The target was a glycosyltransferase from Akkermansia sp.

Target sequence: MTPQRVLMVFTIMNRGGAETMVMNYYRHIDRRRLQFDFLVHRETPGIYEEEIRELGGRIYRLPPITLSGLAAYRREVARFFDEHPEYRLVHGHCSELGYWVYREAAARNIPFIAAHAHSSPLGMDKNSLFRFLLKHLMRPYLTHRFTCNELCGRWLFGRKGLKDAVVVRNAIDAGKFSY

Starting minibinder sequence: GRSEIERELARSRFIFLRHLAIMVAAAYGTPEAYELAIDIFRDLIAEGVGDEEEQEELRRLIAALERALRRR

All structures and effects on binding described here were computed, and none has been tested by experiment.

## Step 1: E8A and I15V

Both mutations lay in the binder's first helix, where E8 rested against target A171 and I15 only grazed target V166, V167 and V168. The variant scored above the starting design and became the reference, the design on which further mutations were made and judged. The smaller side chains kept the same contacts, while binder S12 moved its hydrogen bond from the target's R169 backbone to Y25, and binder R13 gained one to target N24. The benefit may have come from these indirect adjustments.

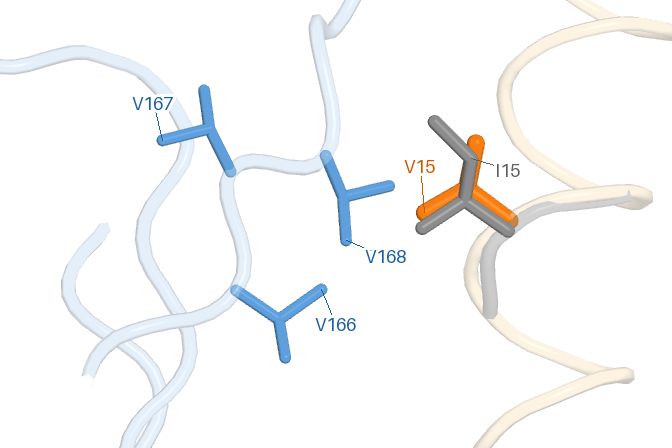
Binder mutation I15V, with the old side chain in gray, the new one in orange, and target V166, V167 and V168 in blue. These views use one predicted model apiece and draw its polar contacts as dashes; the description keeps to bonds found in a majority of the models.

## Step 2: L9E and A26G

In the first helix, binder L9 brushed target N24 and A171, and binder A26 lay against target F112. The pair was expected to enhance affinity and was carried forward. E9 settled against A171, whereas G26 hardly reached F112. Binder M23 and A27 gained contact with target L89, and binder R13 switched its hydrogen bond from target N24 to H28. Losing a methyl group perhaps let the helix sit closer, though neither mutation was tested alone.

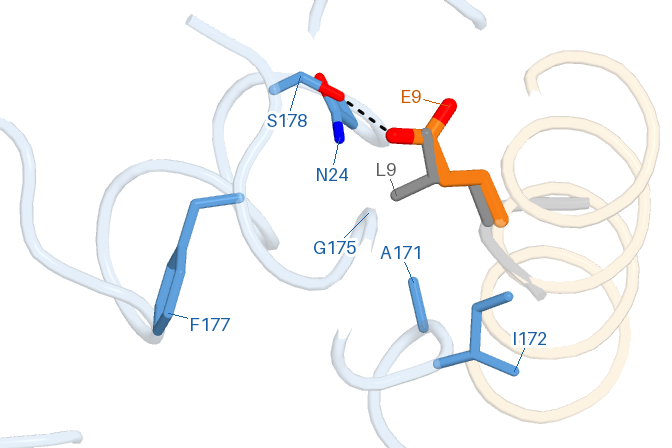
Binder mutation L9E near target N24, A171 and F177.

## Step 3: I5R and M23F

Binder I5 had no consistent partner, while M23, farther along the first helix, nestled among target L89, F112, H144 and F146. The result was a poorer predicted binder, and the reference stood. The binder adopted a different pose, with F23 against target Y25, H116 and V168. A rigid ring probably fitted badly where flexible methionine had been.

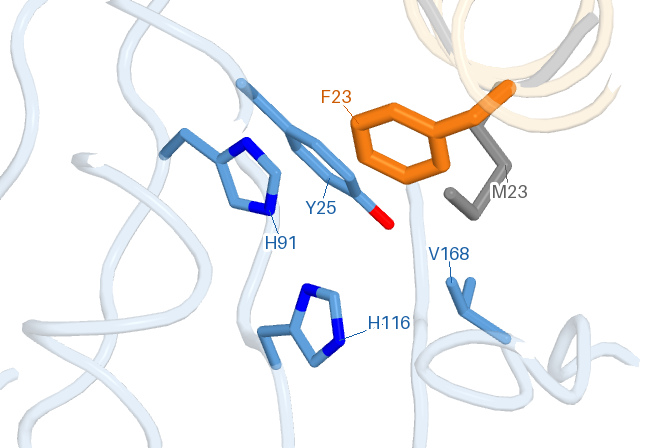
Binder mutation M23F with target Y25, H91, H116 and V168, the old binder superimposed on the new pose.

## Step 4: R13Q and F16T

Midway along the first helix, binder R13 lay against target Y25 and H28, hydrogen bonding to the latter, and binder F16 contacted target Y25, H91 and H116. This variant scored far below the reference. Q13 kept the bond to H28, but T16 reached only Y25, and binder L17 lost target I29. Small, polar threonine likely could not fill the space between the target's rings.

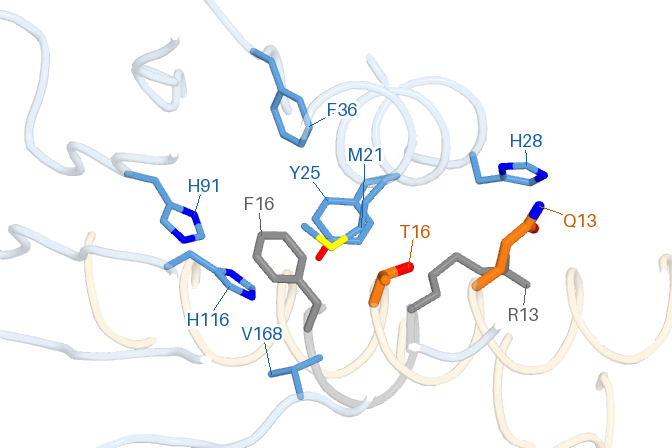
Binder mutations F16T and R13Q among target Y25, H28, H91 and H116.

## Step 5: A8K and F16R

Binder A8 touched target A171, and binder F16 occupied the site lined by target Y25, H91 and H116. Making both basic was expected to reduce affinity sharply. The binder could not be placed reliably, so its new contacts were unknown. One plausible cost was burying a charge in a site suited to an uncharged ring.

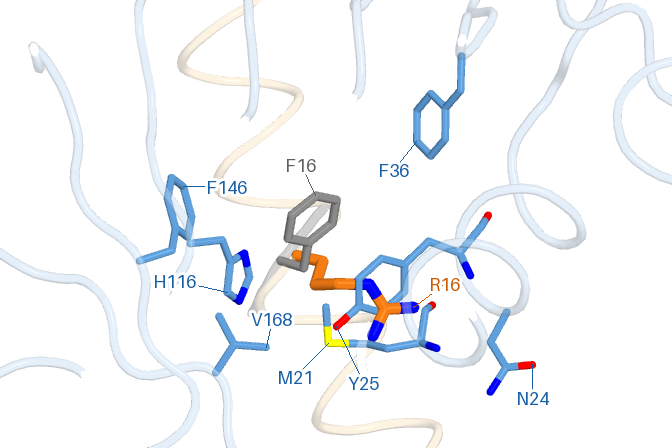
Binder mutation F16R near target Y25, H116 and F146, the variant superimposed on the earlier design's pose.

## Step 6: E9Y, A27I and Y28W

Binder E9 contacted target A171. At the end of the first helix, binder A27 sat against target R88, L89 and F112, its backbone hydrogen bonding to R88. Binder Y28 leaned on target Q4 and R88 and bonded to the target backbone at R5, E86 and R88. The triple mutant was a much poorer predicted binder. No trustworthy pose emerged. Branched isoleucine may have crowded the space around position 27, but the three effects could not be separated.

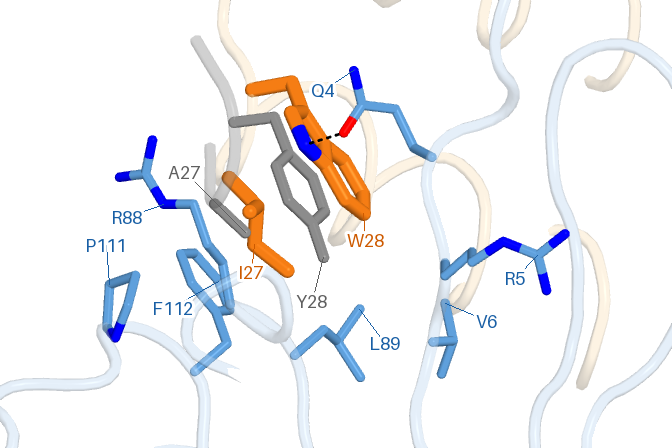
Binder mutations Y28W and A27I beside target Q4, R88, L89 and F112.

## Step 7: E4D, E32D and L36E

Binder E4, early in the first helix, made no lasting contact. In the second helix, E32 skimmed target Q4, and L36 lay against target Q4, R33 and L34. Together the mutations scored far below the reference. D4 met target S178 and D32 stayed peripheral, while E36 retained R33 and L34 but came close to target D30. Repulsion between those acidic side chains probably outweighed a new salt bridge from binder E35 to target R33.

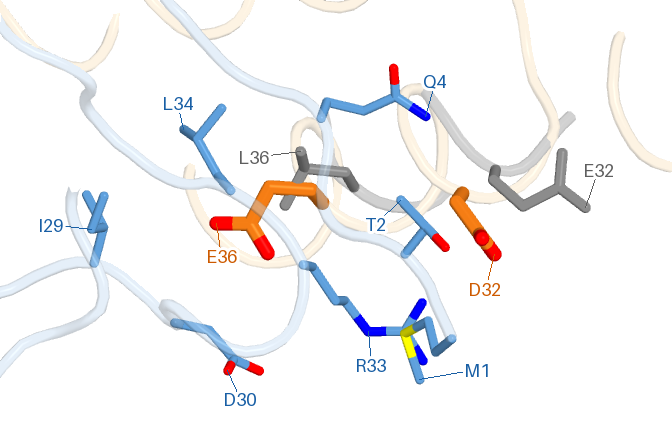
Binder mutations L36E and E32D near target Q4, D30, R33 and L34.

## Step 8: Y28W, E35S and D43K

Binder Y28 contacted target Q4 and R88 and hydrogen bonded to nearby target backbone, whereas E35 and D43 in the binder's second helix had no stable partners. This combination gave a better predicted binder and became the new reference. W28 gave up the backbone bonds, but bonded to Q4 and spread across target Q4, R5, R88 and L89. S35 formed a hydrogen bond to target R33, and K43 one to the backbone of target H28. Broader packing and the new polar contacts could each have helped. Tryptophan evidently fitted here, which pointed to A27I or E9Y as the trouble in step 6.

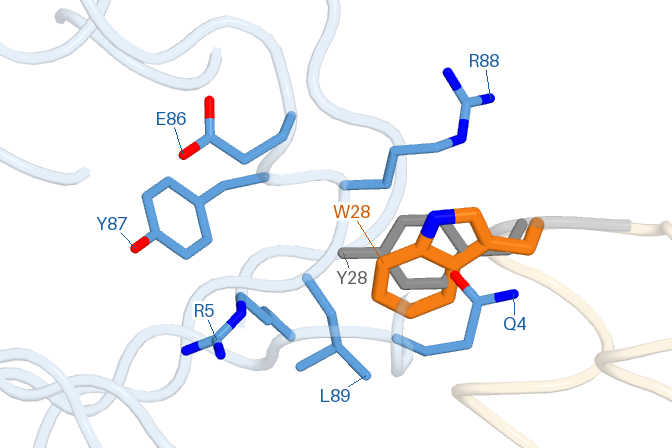
Binder mutation Y28W with target Q4, R5, R88 and L89.

## Step 9: A8T, F16Y and L36K

Binder A8 touched target A171, F16 sat among target Y25, H91, H116 and F146, and L36 rested on target R33 and L34. A large reduction in affinity was expected from these mutations. The pose shifted, leaving T8 and K36 without steady contacts, while Y16 hydrogen bonded to target H91 and lay toward target V6, L89 and F112. Lysine may have been unwelcome beside the positive R33, or the new hydroxyl may have encouraged the shift.

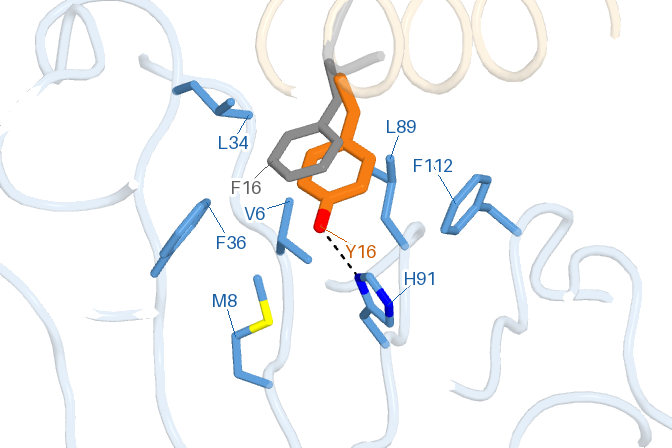
Binder mutation F16Y with target V6, L89, H91 and F112, the old binder superimposed on the new pose.

## Step 10: V15P and T30L

Binder V15 made only glancing contact with target V166, V167 and V168, as did T30, in the binder's loop, with target Q4. The variant scored far below the reference. P15 kept its light contacts and L30 had no regular partner, but binder S12 lost its bond to target Y25, and binder L17 left target I29. Proline lacks the amide hydrogen that a helix uses, so it likely disturbed the first helix.

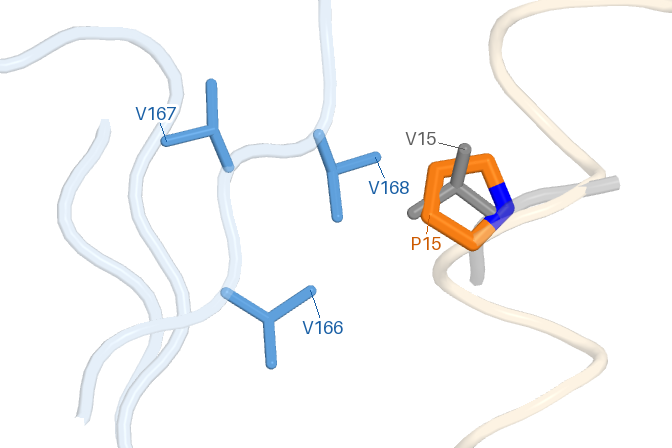
Binder mutation V15P beside target V166, V167 and V168.

## Step 11: A27R and E32P

Binder A27 fitted against target R88 and F112, with a backbone hydrogen bond to R88, and binder E32 scarcely reached target R33. The design that resulted was a far poorer predicted binder. R27 traded those contacts for target P111 and T143, bonding to the P111 backbone, while P32 remained marginal. As with isoleucine, the site seemed too tight for a large side chain, although proline could also have strained the second helix.

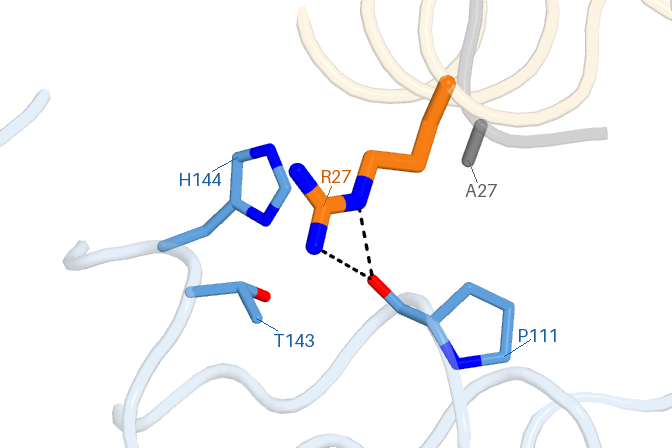
Binder mutation A27R with target P111, T143 and H144, the old binder superimposed on the new pose.

## Step 12: M23K and W28H

Binder M23 lay among target L89, F112, H144 and F146, and binder W28 covered target Q4, R5, R88 and L89. These mutations were expected to reduce affinity. K23 held only F112 and H144, and the new histidine kept the hydrogen bond to Q4 but lost R5. Binder A27 also lost its packing against target R88 and F112. A charged chain and a smaller ring probably covered this surface less well.

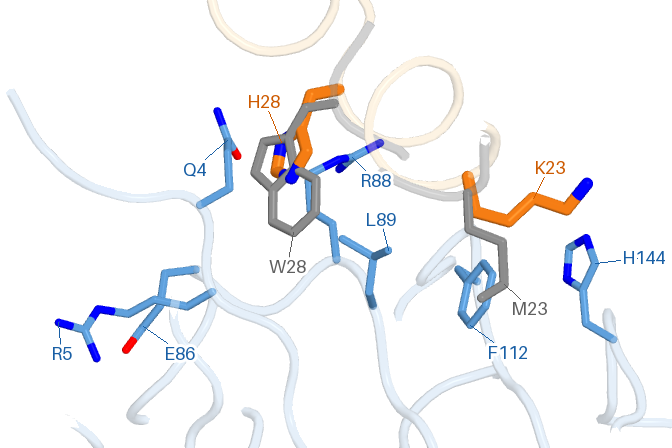
Binder mutations W28H and M23K among target Q4, R88, L89, F112 and H144.

## Step 13: M23K and S35E

Binder M23, with target L89, F112, H144 and F146 around it, was now mutated alongside S35, which hydrogen bonded to target R33. The pair scored below the reference. K23 lost F146, and E35 made little contact with R33 despite their opposite charges. Both lysine variants thus gave up target F146, suggesting a preference for a nonpolar tip at position 23, though neither isolated M23K.

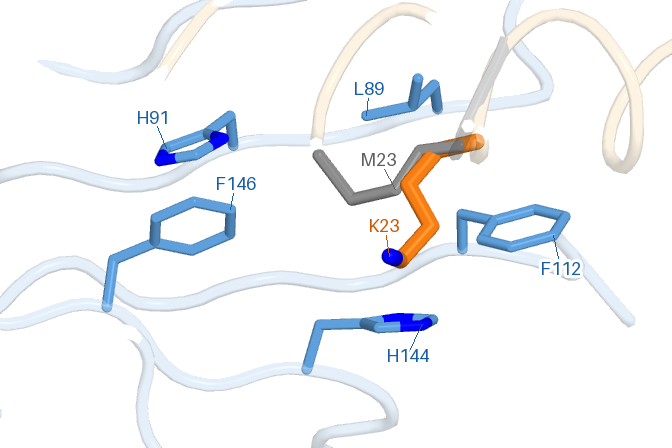
Binder mutation M23K with target L89, F112, H144 and F146.

## Step 14: H19F and L36F

In the first helix, binder H19 contacted target F146 and V166, and in the second, L36 contacted target R33 and L34. Phenylalanine at both positions made a poorer predicted binder. Each ring kept its predecessor's partners, while binder L20 and V24 gained target L34 and binder L17 lost target I29. The contacts did not clearly explain the decline.

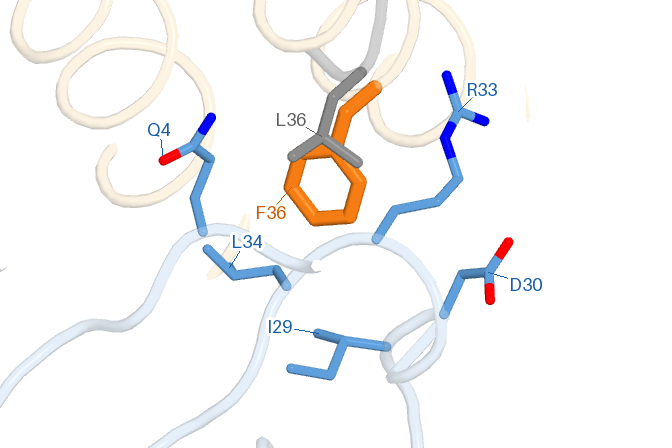
Binder mutation L36F near target I29, D30, R33 and L34.

## Step 15: F16Y and A33L

Binder F16 was surrounded by target Y25, H91, H116 and F146, and A33, in the binder's second helix, just reached target Q4. The variant scored about level with the reference, which was retained. Y16 stayed in the site, losing H116 but hydrogen bonding to H91, and L33 pressed against Q4. Tyrosine therefore appeared tolerable, making L36K or A8T the likelier cause of the loss in step 9.

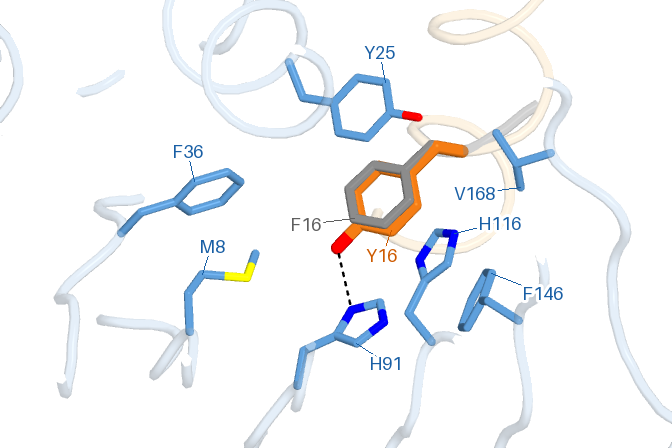
Binder mutation F16Y among target Y25, H91, H116 and F146.

## Step 16: R13H and F16N

Binder R13 stretched along target N24, Y25 and H28, hydrogen bonding to N24, while binder F16 met target Y25, H91, H116 and F146. Replacing both was expected to reduce affinity greatly. The prediction settled on no dependable pose from which to read contacts. As in step 4, shortening the arginine and replacing the aromatic ring with a small polar group plausibly removed a central anchor.

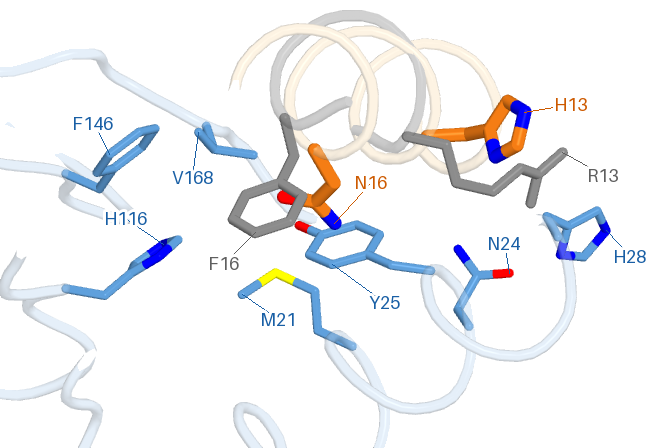
Binder mutations F16N and R13H near target N24, Y25, H28 and H116, the variant superimposed on the earlier design's pose.

## The final design and what the predictions favored

The best design was the reference from step 8, carrying E8A, L9E, I15V, A26G, Y28W, E35S and D43K. It scored far above the start, and its interface was predicted with confidence.

Final sequence: GRSEIERAEARSRFVFLRHLAIMVAGAWGTPEAYSLAIDIFRKLIAEGVGDEEEQEELRRLIAALERALRRR

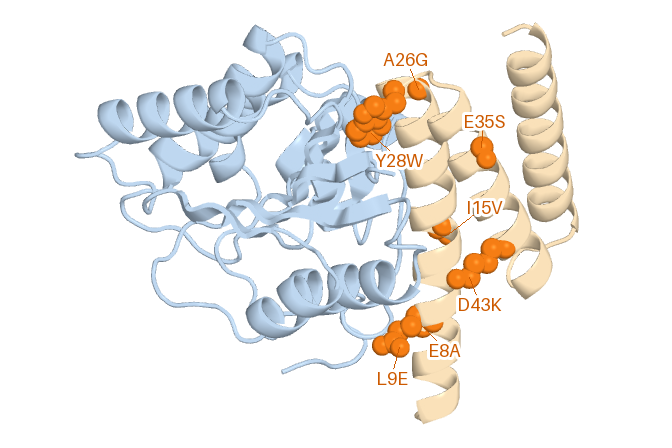
The whole final complex, with the target in pale blue, the binder in pale orange, and side chains that differ from the start as orange spheres.

Because mutations always came in groups, the preferences at single positions remained inferences. The binder's first helix carried most of the interface. The predictions favored an aromatic ring at position 16, phenylalanine or possibly tyrosine, against target Y25, H91 and F146, and flexible, nonpolar methionine at 23 among target L89, F112, H144 and F146. They also favored small alanine at 27 and broad tryptophan at 28, both beside target R88. Binder S12 and R13 supplied hydrogen bonds to target Y25 and N24, while binder L17, H19 and L20 added packing.

On the second helix, the favored arrangement was leucine at 36 against target R33 and L34, with polar residues around it: binder S35 and D39 formed a hydrogen bond and a salt bridge with target R33, and binder K43 reached the backbone of target H28.

The predictions argued against small polar or charged residues at binder position 16, shorter side chains at 13, lysine or phenylalanine at 23, bulk at 27, either charge at 36, and proline within the helices.